# A nanobody at the surface of a NUDIX hydrolase

The nanobody covered a patch of strands and loops on a NUDIX-family hydrolase from the Terrabacteria group, where aromatic and aliphatic side chains lay among charged ones. Nothing was assayed: all structures and effects on binding were computed.

Target sequence: MVESSVVYLFRDDQVLMLLRNKKKKDVNQGKWIGVGGKKERNETIEACAIREVYEETGYCALDIQEMGMIDFVYPKFNLERIHVFLCKNFDGEKRECLEGELHWIDRSKVSSLNLWPGDHYFLPRIFMKDCPYFHYEMSYDERGSLIKVKELI

Starting nanobody: QVQLQESGGGLVQAGGSLRLSCTYSGQSFSRLLSGWFRQAPGKERETVATITSIGGIIQYADAVKGRFTISRDNAKDTVYLEMNSLKPEDTAVYYCASGIFTRFDEEFENWGQGTQVTVSS

Structure prediction before any mutation:
């Protein structure tokens, strides 16, 4: 199983979202996601999260909280466990991302973005007080439609 | 670091057969998606066939369906392309490649140097 991180930066009731629109071949094309990527062999998943935030945004994450995990099942892809992080404490200045456009989005408007369908199961909740740790398995078809959700805890 | 070494290219008459091999060295072969690609003169590189890390999912380009077979042998760290009923339009440099496809990155990261396949009429 391949492990990845995704990080949602949160400040002033806004979430930093990445519109994936700059890569020729991208399963996320036209979708809004958090920043993240695959864990490297010689790092922890927390170190991966911090590194991906810096690489994609220029921000230095000072504190992160793992909120849950998504097991991502998609045709022709490696089985992937995505660790979902919330980051409220970070420094630095936002820079341009090579993978797309970074936008601060009001928390109340995140659910109206073109998200992966499965992201609706957790994304509104992680900004609320006392969100329980979650673990979902989410299976998609080749067109990106969500065909099965399994709550593992 | 993964390194890829191709073999089995050459000259063959139309209707003939060739078997290409791609041997991987380095770590984590069993985790890699693998594929064969080709580039004919004056054309862009195109996908020929892909196979998942466990060999469960295989895709072929329409132009080669029924004639080409991709397979993998994880014990030998090798991916094969068996090419039958070859046509002059199959003439190209054939490349093997590997990568890990995730929700965040869909690129074949490792590429061989290529092997020439020439199909004479």

Numbering runs sequentially along each chain, without an antibody scheme. Every mutation was in the binder, and each step was compared with the working design, the best up to that point.

## p.Phe101Val + p.Arg103Lys

In CDR3, Phe101 rested against target Phe77 and hydrogen-bonded to Asn78 through its backbone. Arg103 lay against target Phe72, Ile82 and Trp116, made backbone bonds to Asn28 and Glu80, and paired with Asp119.

Predicted affinity was lower. The variant could not be placed reliably, so neither mutation could be singled out.

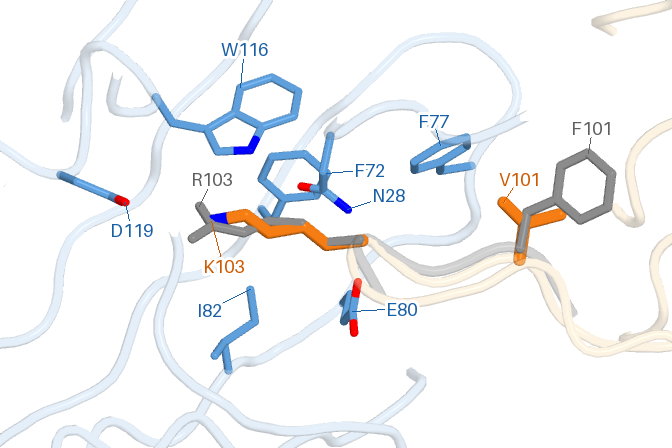
p.Phe101Val and p.Arg103Lys near target Phe72, Phe77 and Trp116, with old side chains gray, new ones orange and target residues blue. In every panel, a dashed line is a polar contact in that particular model; the discussion ignores those that don't recur across predictions.

## p.Ile57Tyr + p.Arg103Ile + p.Phe104Leu + p.Glu106Gln

Ile57 touched target Lys76, and Arg103 lay beside target Trp116. Phe104 nestled among target Ser4, Val6, Ile33, Gly36, Gly37 and Ile82, while Glu106 met target Val27 and Phe77.

This binder was predicted to stick less well than the working design, and its position was uncertain. Leucine may have filled the phenylalanine's site poorly, although the other mutations clouded that inference.

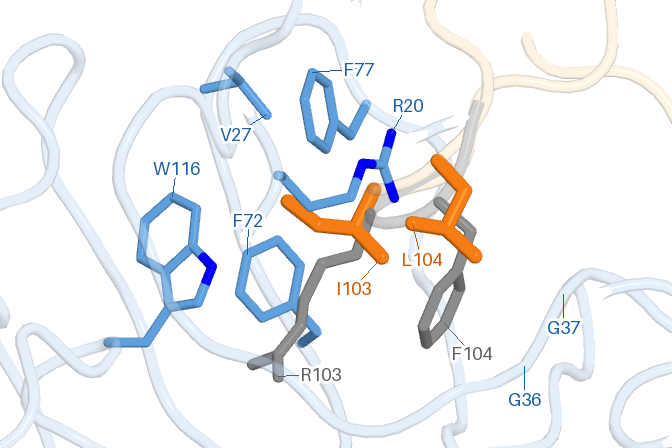
p.Arg103Ile and p.Phe104Leu with target Gly36, Gly37, Phe72 and Trp116.

## p.Arg31Leu + p.Glu106Tyr

Arg31, in CDR1, made a backbone hydrogen bond to target Asn78. Glu106 bonded to the backbone of target Val27, close to the similarly charged Asp26.

With both in the sequence, expected affinity fell, and no dependable binding geometry emerged. Any relief of charge repulsion was apparently insufficient.

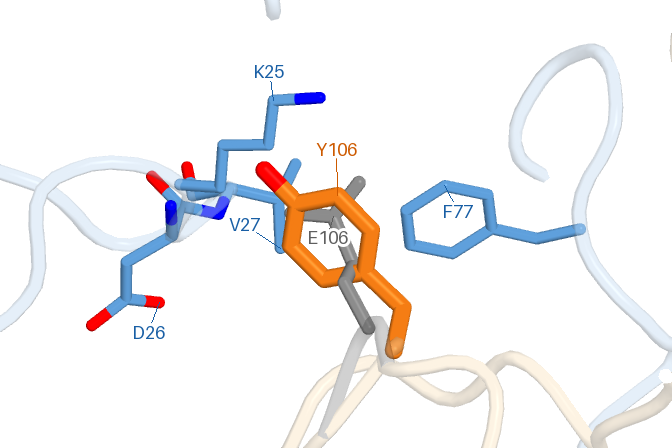
p.Glu106Tyr beside target Asp26, Val27 and Phe77.

## p.Thr52Ser + p.Glu106Arg

Thr52, in CDR2, leaned on target Lys76, and Glu106 still sat near target Asp26.

The modelled hold was looser than the working design's, again without a trustworthy placement. Glutamine, tyrosine and arginine all lack the carboxylate of Glu106, which may have mattered for its bond to target Val27, but none was tested alone.

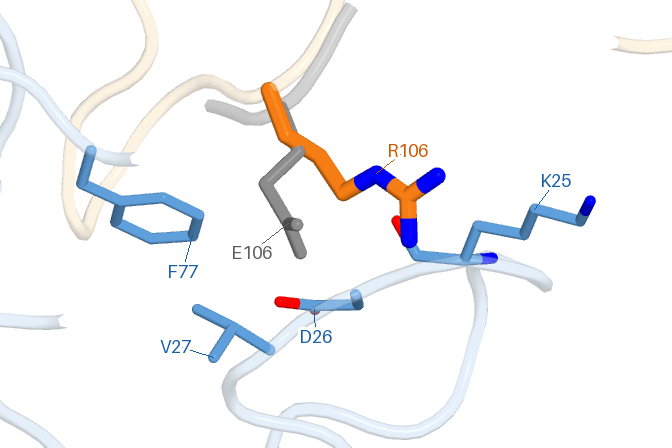
p.Glu106Arg beside target Lys25, Asp26 and Val27.

## p.Thr52Asn + p.Ile54Val

Thr52 touched target Lys76, whereas Ile54 had no stable partner.

Predicted target engagement improved, and this became the working design. Asn52 kept the Lys76 contact and Val54 remained free. Glu106 gained contact with target Lys25, while Phe101 lost its backbone-to-backbone bond with target Asn78. These shifts did not clearly explain the gain.

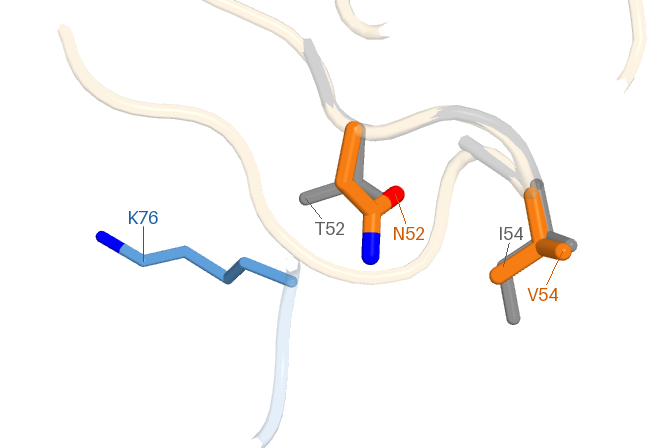
p.Thr52Asn and p.Ile54Val near target Lys76, with the old binder laid onto the new pose.

## p.Thr102Ile + p.Phe104Ala

In the starting complex, Thr102 had met target Lys38 and Glu80, and the Phe104 ring had lain against target Gly36, Gly37 and nearby aliphatic residues.

The pair was expected to weaken binding greatly, and the complex could not be modelled with confidence. Glycines let a flat ring approach the backbone closely. Alanine, even more than leucine, probably left that space unfilled, though p.Thr102Ile may have contributed.

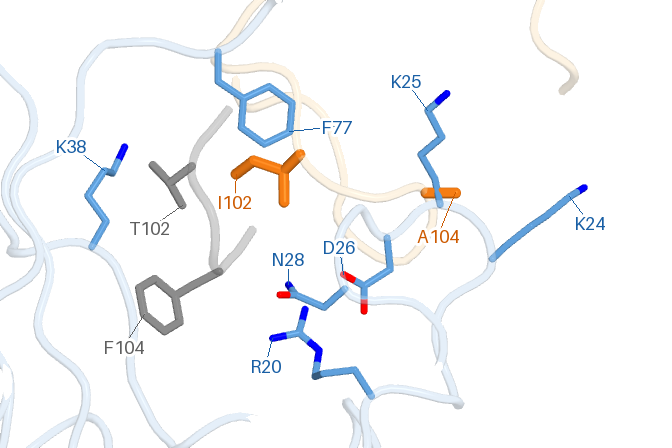
p.Phe104Ala and p.Thr102Ile, laid onto the earlier design's pose, with target Arg20, Asn28 and Lys38.

## p.Arg31Leu + p.Thr102Lys + p.Arg103Phe + p.Glu109Tyr

Arg31 had bonded to target Asn78, and Arg103 had paired with target Asp119. Thr102 had touched target Lys38, with which Glu109 formed a salt bridge.

Computed affinity was much lower, with no reliable placement. Adding a positive charge beside Lys38 while removing its acidic partner offered a plausible, unproven reason.

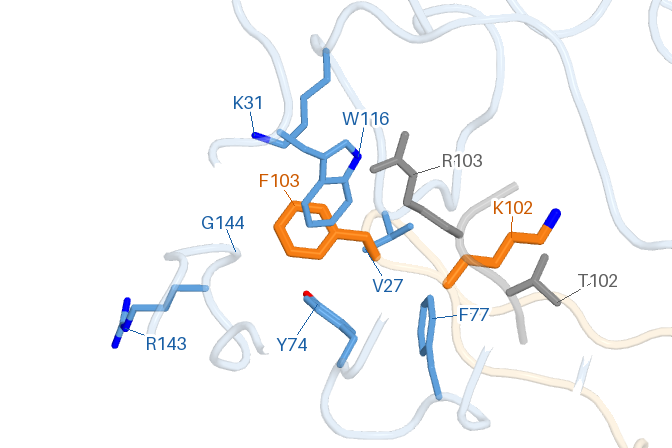
p.Arg103Phe and p.Thr102Lys, laid onto the earlier design's pose, with target Tyr74, Phe77 and Trp116.

## p.Leu32Gln + p.Ser53Thr

Neither Leu32 nor Ser53 made lasting contact with the target.

The variant was predicted to stick better and replaced the working design. Gln32 stayed free, and Thr53 grazed target Asn78. Phe101 recovered its backbone pairing with that residue, while Leu33 and Asn52 left target Lys76. Any benefit was probably indirect, perhaps through the seating of the loops.

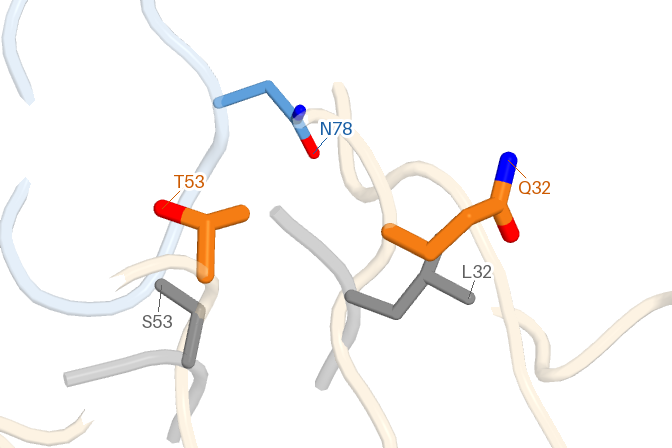
p.Ser53Thr and p.Leu32Gln with target Asn78.

## p.Phe29Tyr + p.Ile100Val

Phe29 had no regular partner, and Ile100 lay against target Val2 and Asn78.

Once these were in place, predicted affinity dropped. Tyr29 found no partner, and the shorter Val100 only brushed Asn78. Gln32 gained a bond to target Lys76, but Arg31 and Phe101 each lost a backbone bond to target Asn78, and Asp105 approached the like charge of target Glu99. Those changes may have been costly in this setting.

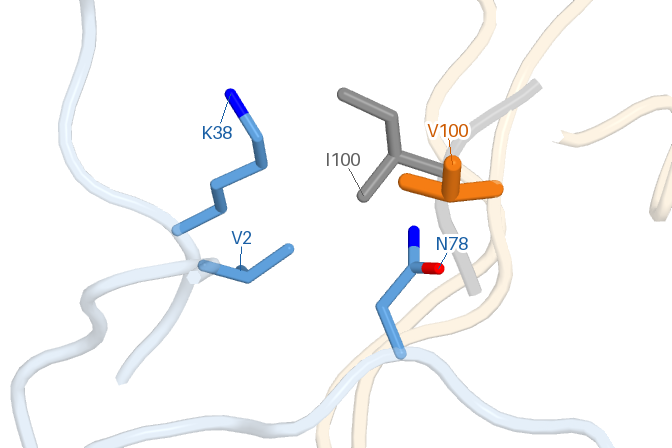
p.Ile100Val with target Val2, Lys38 and Asn78.

## p.Phe29Tyr + p.Phe101Val + p.Glu107Lys

Phe29 was still unengaged, Phe101 contacted target Phe77 and Asn78, and Glu107 formed a salt bridge with target Lys23.

The modelled hold was tighter, and all three were carried forward. Tyr29 now reached target Met1 and Val2. Val101 kept the Phe77 contact without the Asn78 bonds. Lys107 paired with target Glu40, despite the nearby positive Arg51. The new packing and ion pair may have helped. Tyr29 and Val101 had both appeared in poorer variants, so their value seemed to depend on the surrounding sequence.

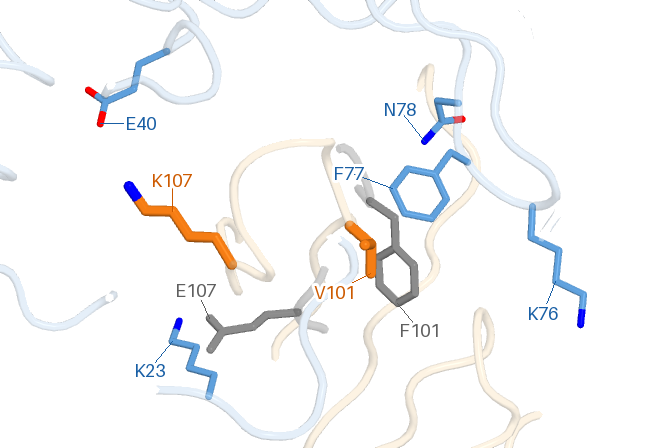
p.Phe101Val and p.Glu107Lys with target Lys23, Glu40, Phe77 and Asn78.

## p.Tyr29Phe + p.Ser30Gln + p.Arg103Lys

Tyr29 covered target Met1 and Val2, Ser30 made a backbone bond to target Asn78, and Arg103 retained its original partners.

Computed engagement was reduced. Phe29 merely skimmed Asn78, and Gln30 had no stable contact. Lys103 kept the backbone bonds but lost target Ile82 and Asp119. Both variants containing it had fared worse, perhaps because lysine lacks arginine's broad, flat end.

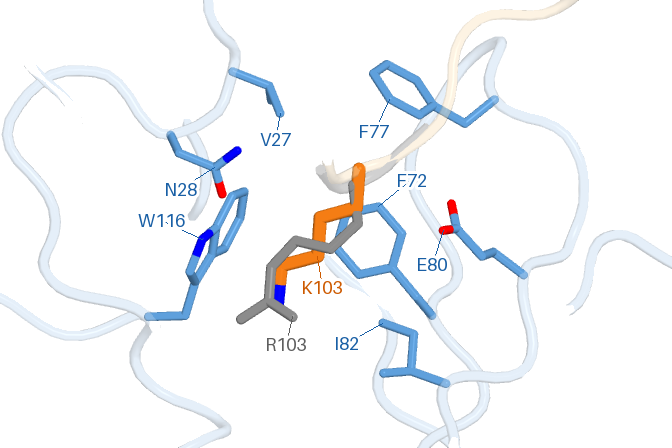
p.Arg103Lys among target Phe72, Ile82 and Trp116.

## p.Arg31Phe + p.Gln32Leu + p.Thr53Ser + p.Val54Ile

Arg31 was now free. Gln32 bonded to the backbone of target Lys76, which Thr53 touched lightly, and Val54 rested on target Phe77.

The expectation was much weaker binding. Phe31 and Ser53 lacked steady partners, Leu32 lay against target Phe77 and Asn78, and Ile54 shifted to target Lys76. Val101 gained backbone bonds to Asn78, but these apparently could not offset losing the Gln32 bond and the packing of Tyr29 and Ile57.

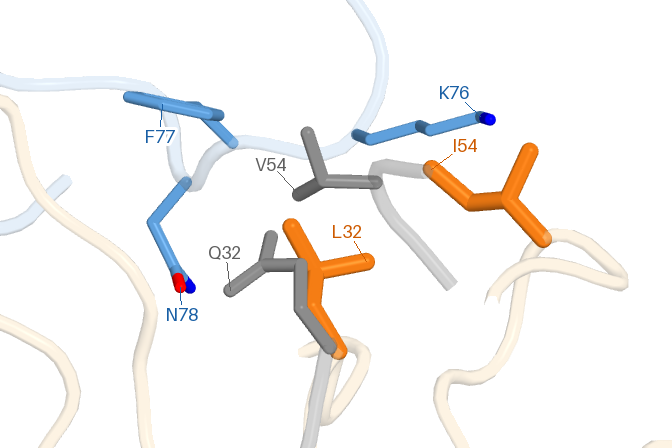
p.Gln32Leu and p.Val54Ile near target Lys76, Phe77 and Asn78, with the old binder laid onto the new pose.

## p.Tyr29Arg + p.Ile100Ala + p.Val101Ile

Tyr29 touched target Met1 and Val2, Ile100 met target Val2 and Lys38, and Val101 met target Phe77.

Predicted affinity fell sharply. Arg29 moved to target Asn78, Ala100 scarcely reached it, and Ile101 stayed on Phe77. Stripping two hydrophobic side chains from target Val2 was a likely cause.

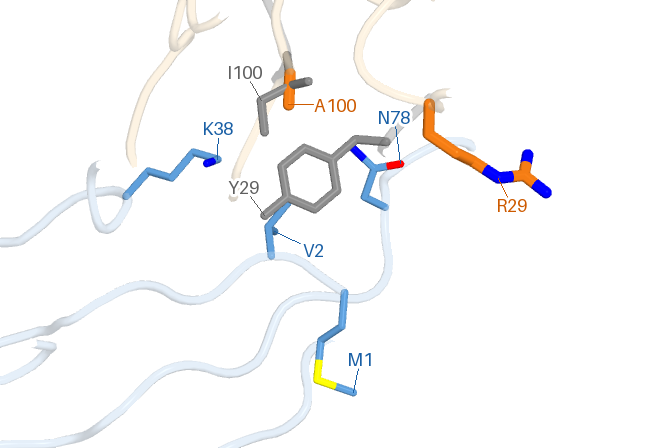
p.Tyr29Arg and p.Ile100Ala with target Met1, Val2, Lys38 and Asn78.

## p.Gly55Phe + p.Ile100Val + p.Arg103Phe + p.Asp105Gly

Gly55 had no steady contact, and Ile100 spanned target Val2 and Lys38. Arg103 lay by target Trp116 and paired with Asp119, while Asp105 sat near the acidic target Glu99.

This binder was predicted to stick better and became the working design. Phe55 settled against target Lys25, and Val100 kept Lys38. Phe103 gave up the salt bridge but preserved the backbone bonds and earlier packing, adding packing against target Asn28 and Ile33. Gly105 grazed target Arg20.

An aromatic ring in a hydrophobic site and the removal of a repulsive charge were plausible gains. However, Val100 and Phe103 had each occurred in a poorer variant, and no mutation could take sole credit.

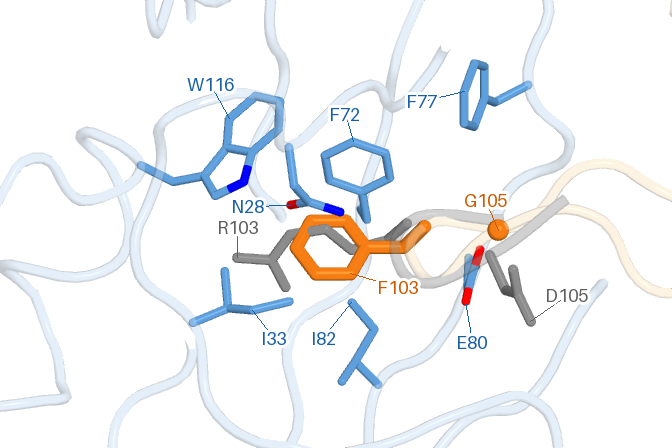
p.Arg103Phe and p.Asp105Gly with target Ile33, Phe72, Ile82 and Trp116.

## p.Gln32Leu + p.Ile57Asn + p.Thr102Ile

Gln32 hydrogen-bonded to target Lys76 and Asn78, Ile57 leaned on target Lys25, and Thr102 touched target Val2 and Lys38.

With these in the sequence, expected affinity was lower. Leu32 met target Phe77 but could not replace the amide's bonds, and Asn57 hardly reached Lys25. Ile102 added target Glu80, yet Phe104 lost target Arg20 and Ile33, and Lys107 lost its salt bridge. These losses probably outweighed the added contacts.

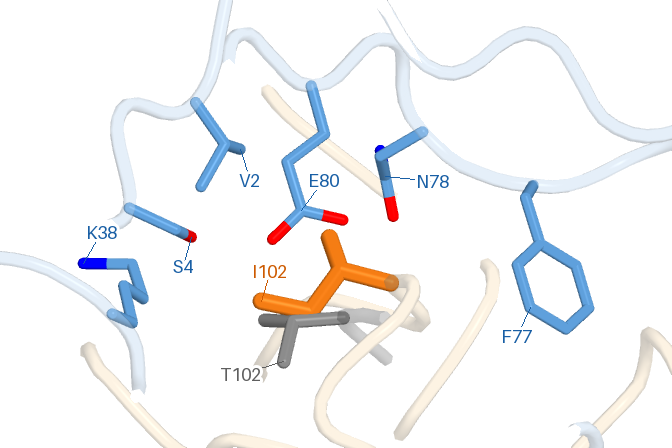
p.Thr102Ile with target Val2, Lys38 and Glu80.

## The final design and what the target favored

The best design arose from p.Gly55Phe + p.Ile100Val + p.Arg103Phe + p.Asp105Gly. It also retained Tyr29, Gln32, Asn52, Thr53, Val54, Val101 and Lys107. Its interface was modelled confidently, and its predicted binding far exceeded that of the starting nanobody.

Final nanobody: QVQLQESGGGLVQAGGSLRLSCTYSGQSYSRQLSGWFRQAPGKERETVATINTVFGIIQYADAVKGRFTISRDNAKDTVYLEMNSLKPEDTAVYYCASGVVTFFGEKFENWGQGTQVTVSS

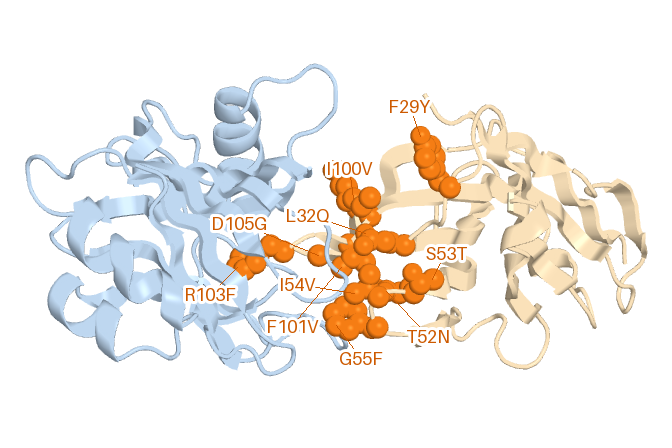
The final complex, with the target pale blue, the binder pale orange and side chains that differ from the start as orange spheres.

The predictions favored an aromatic core in CDR3: binder Phe103 against target Phe72, Ile82 and Trp116, and Phe104 over target Val6, Gly36 and Gly37. Around it, they favored hydrophobic side chains at binder positions 54 and 101 for target Phe77, at 55 and 57 for target Lys25, and at 100 for target Lys38. Polar support came from binder Gln32 bonding to target Lys76 and Asn78, Lys107 pairing with target Glu40, and Glu109 pairing with target Lys38.

Since mutations always came in groups, the cautions were provisional. The predictions disfavored shrinking Phe104, placing lysine at 103 or alanine at 100, returning leucine to 32, and enlarging Thr102. Variants replacing Glu106 also fared worse, although it made no steady contact in the final complex.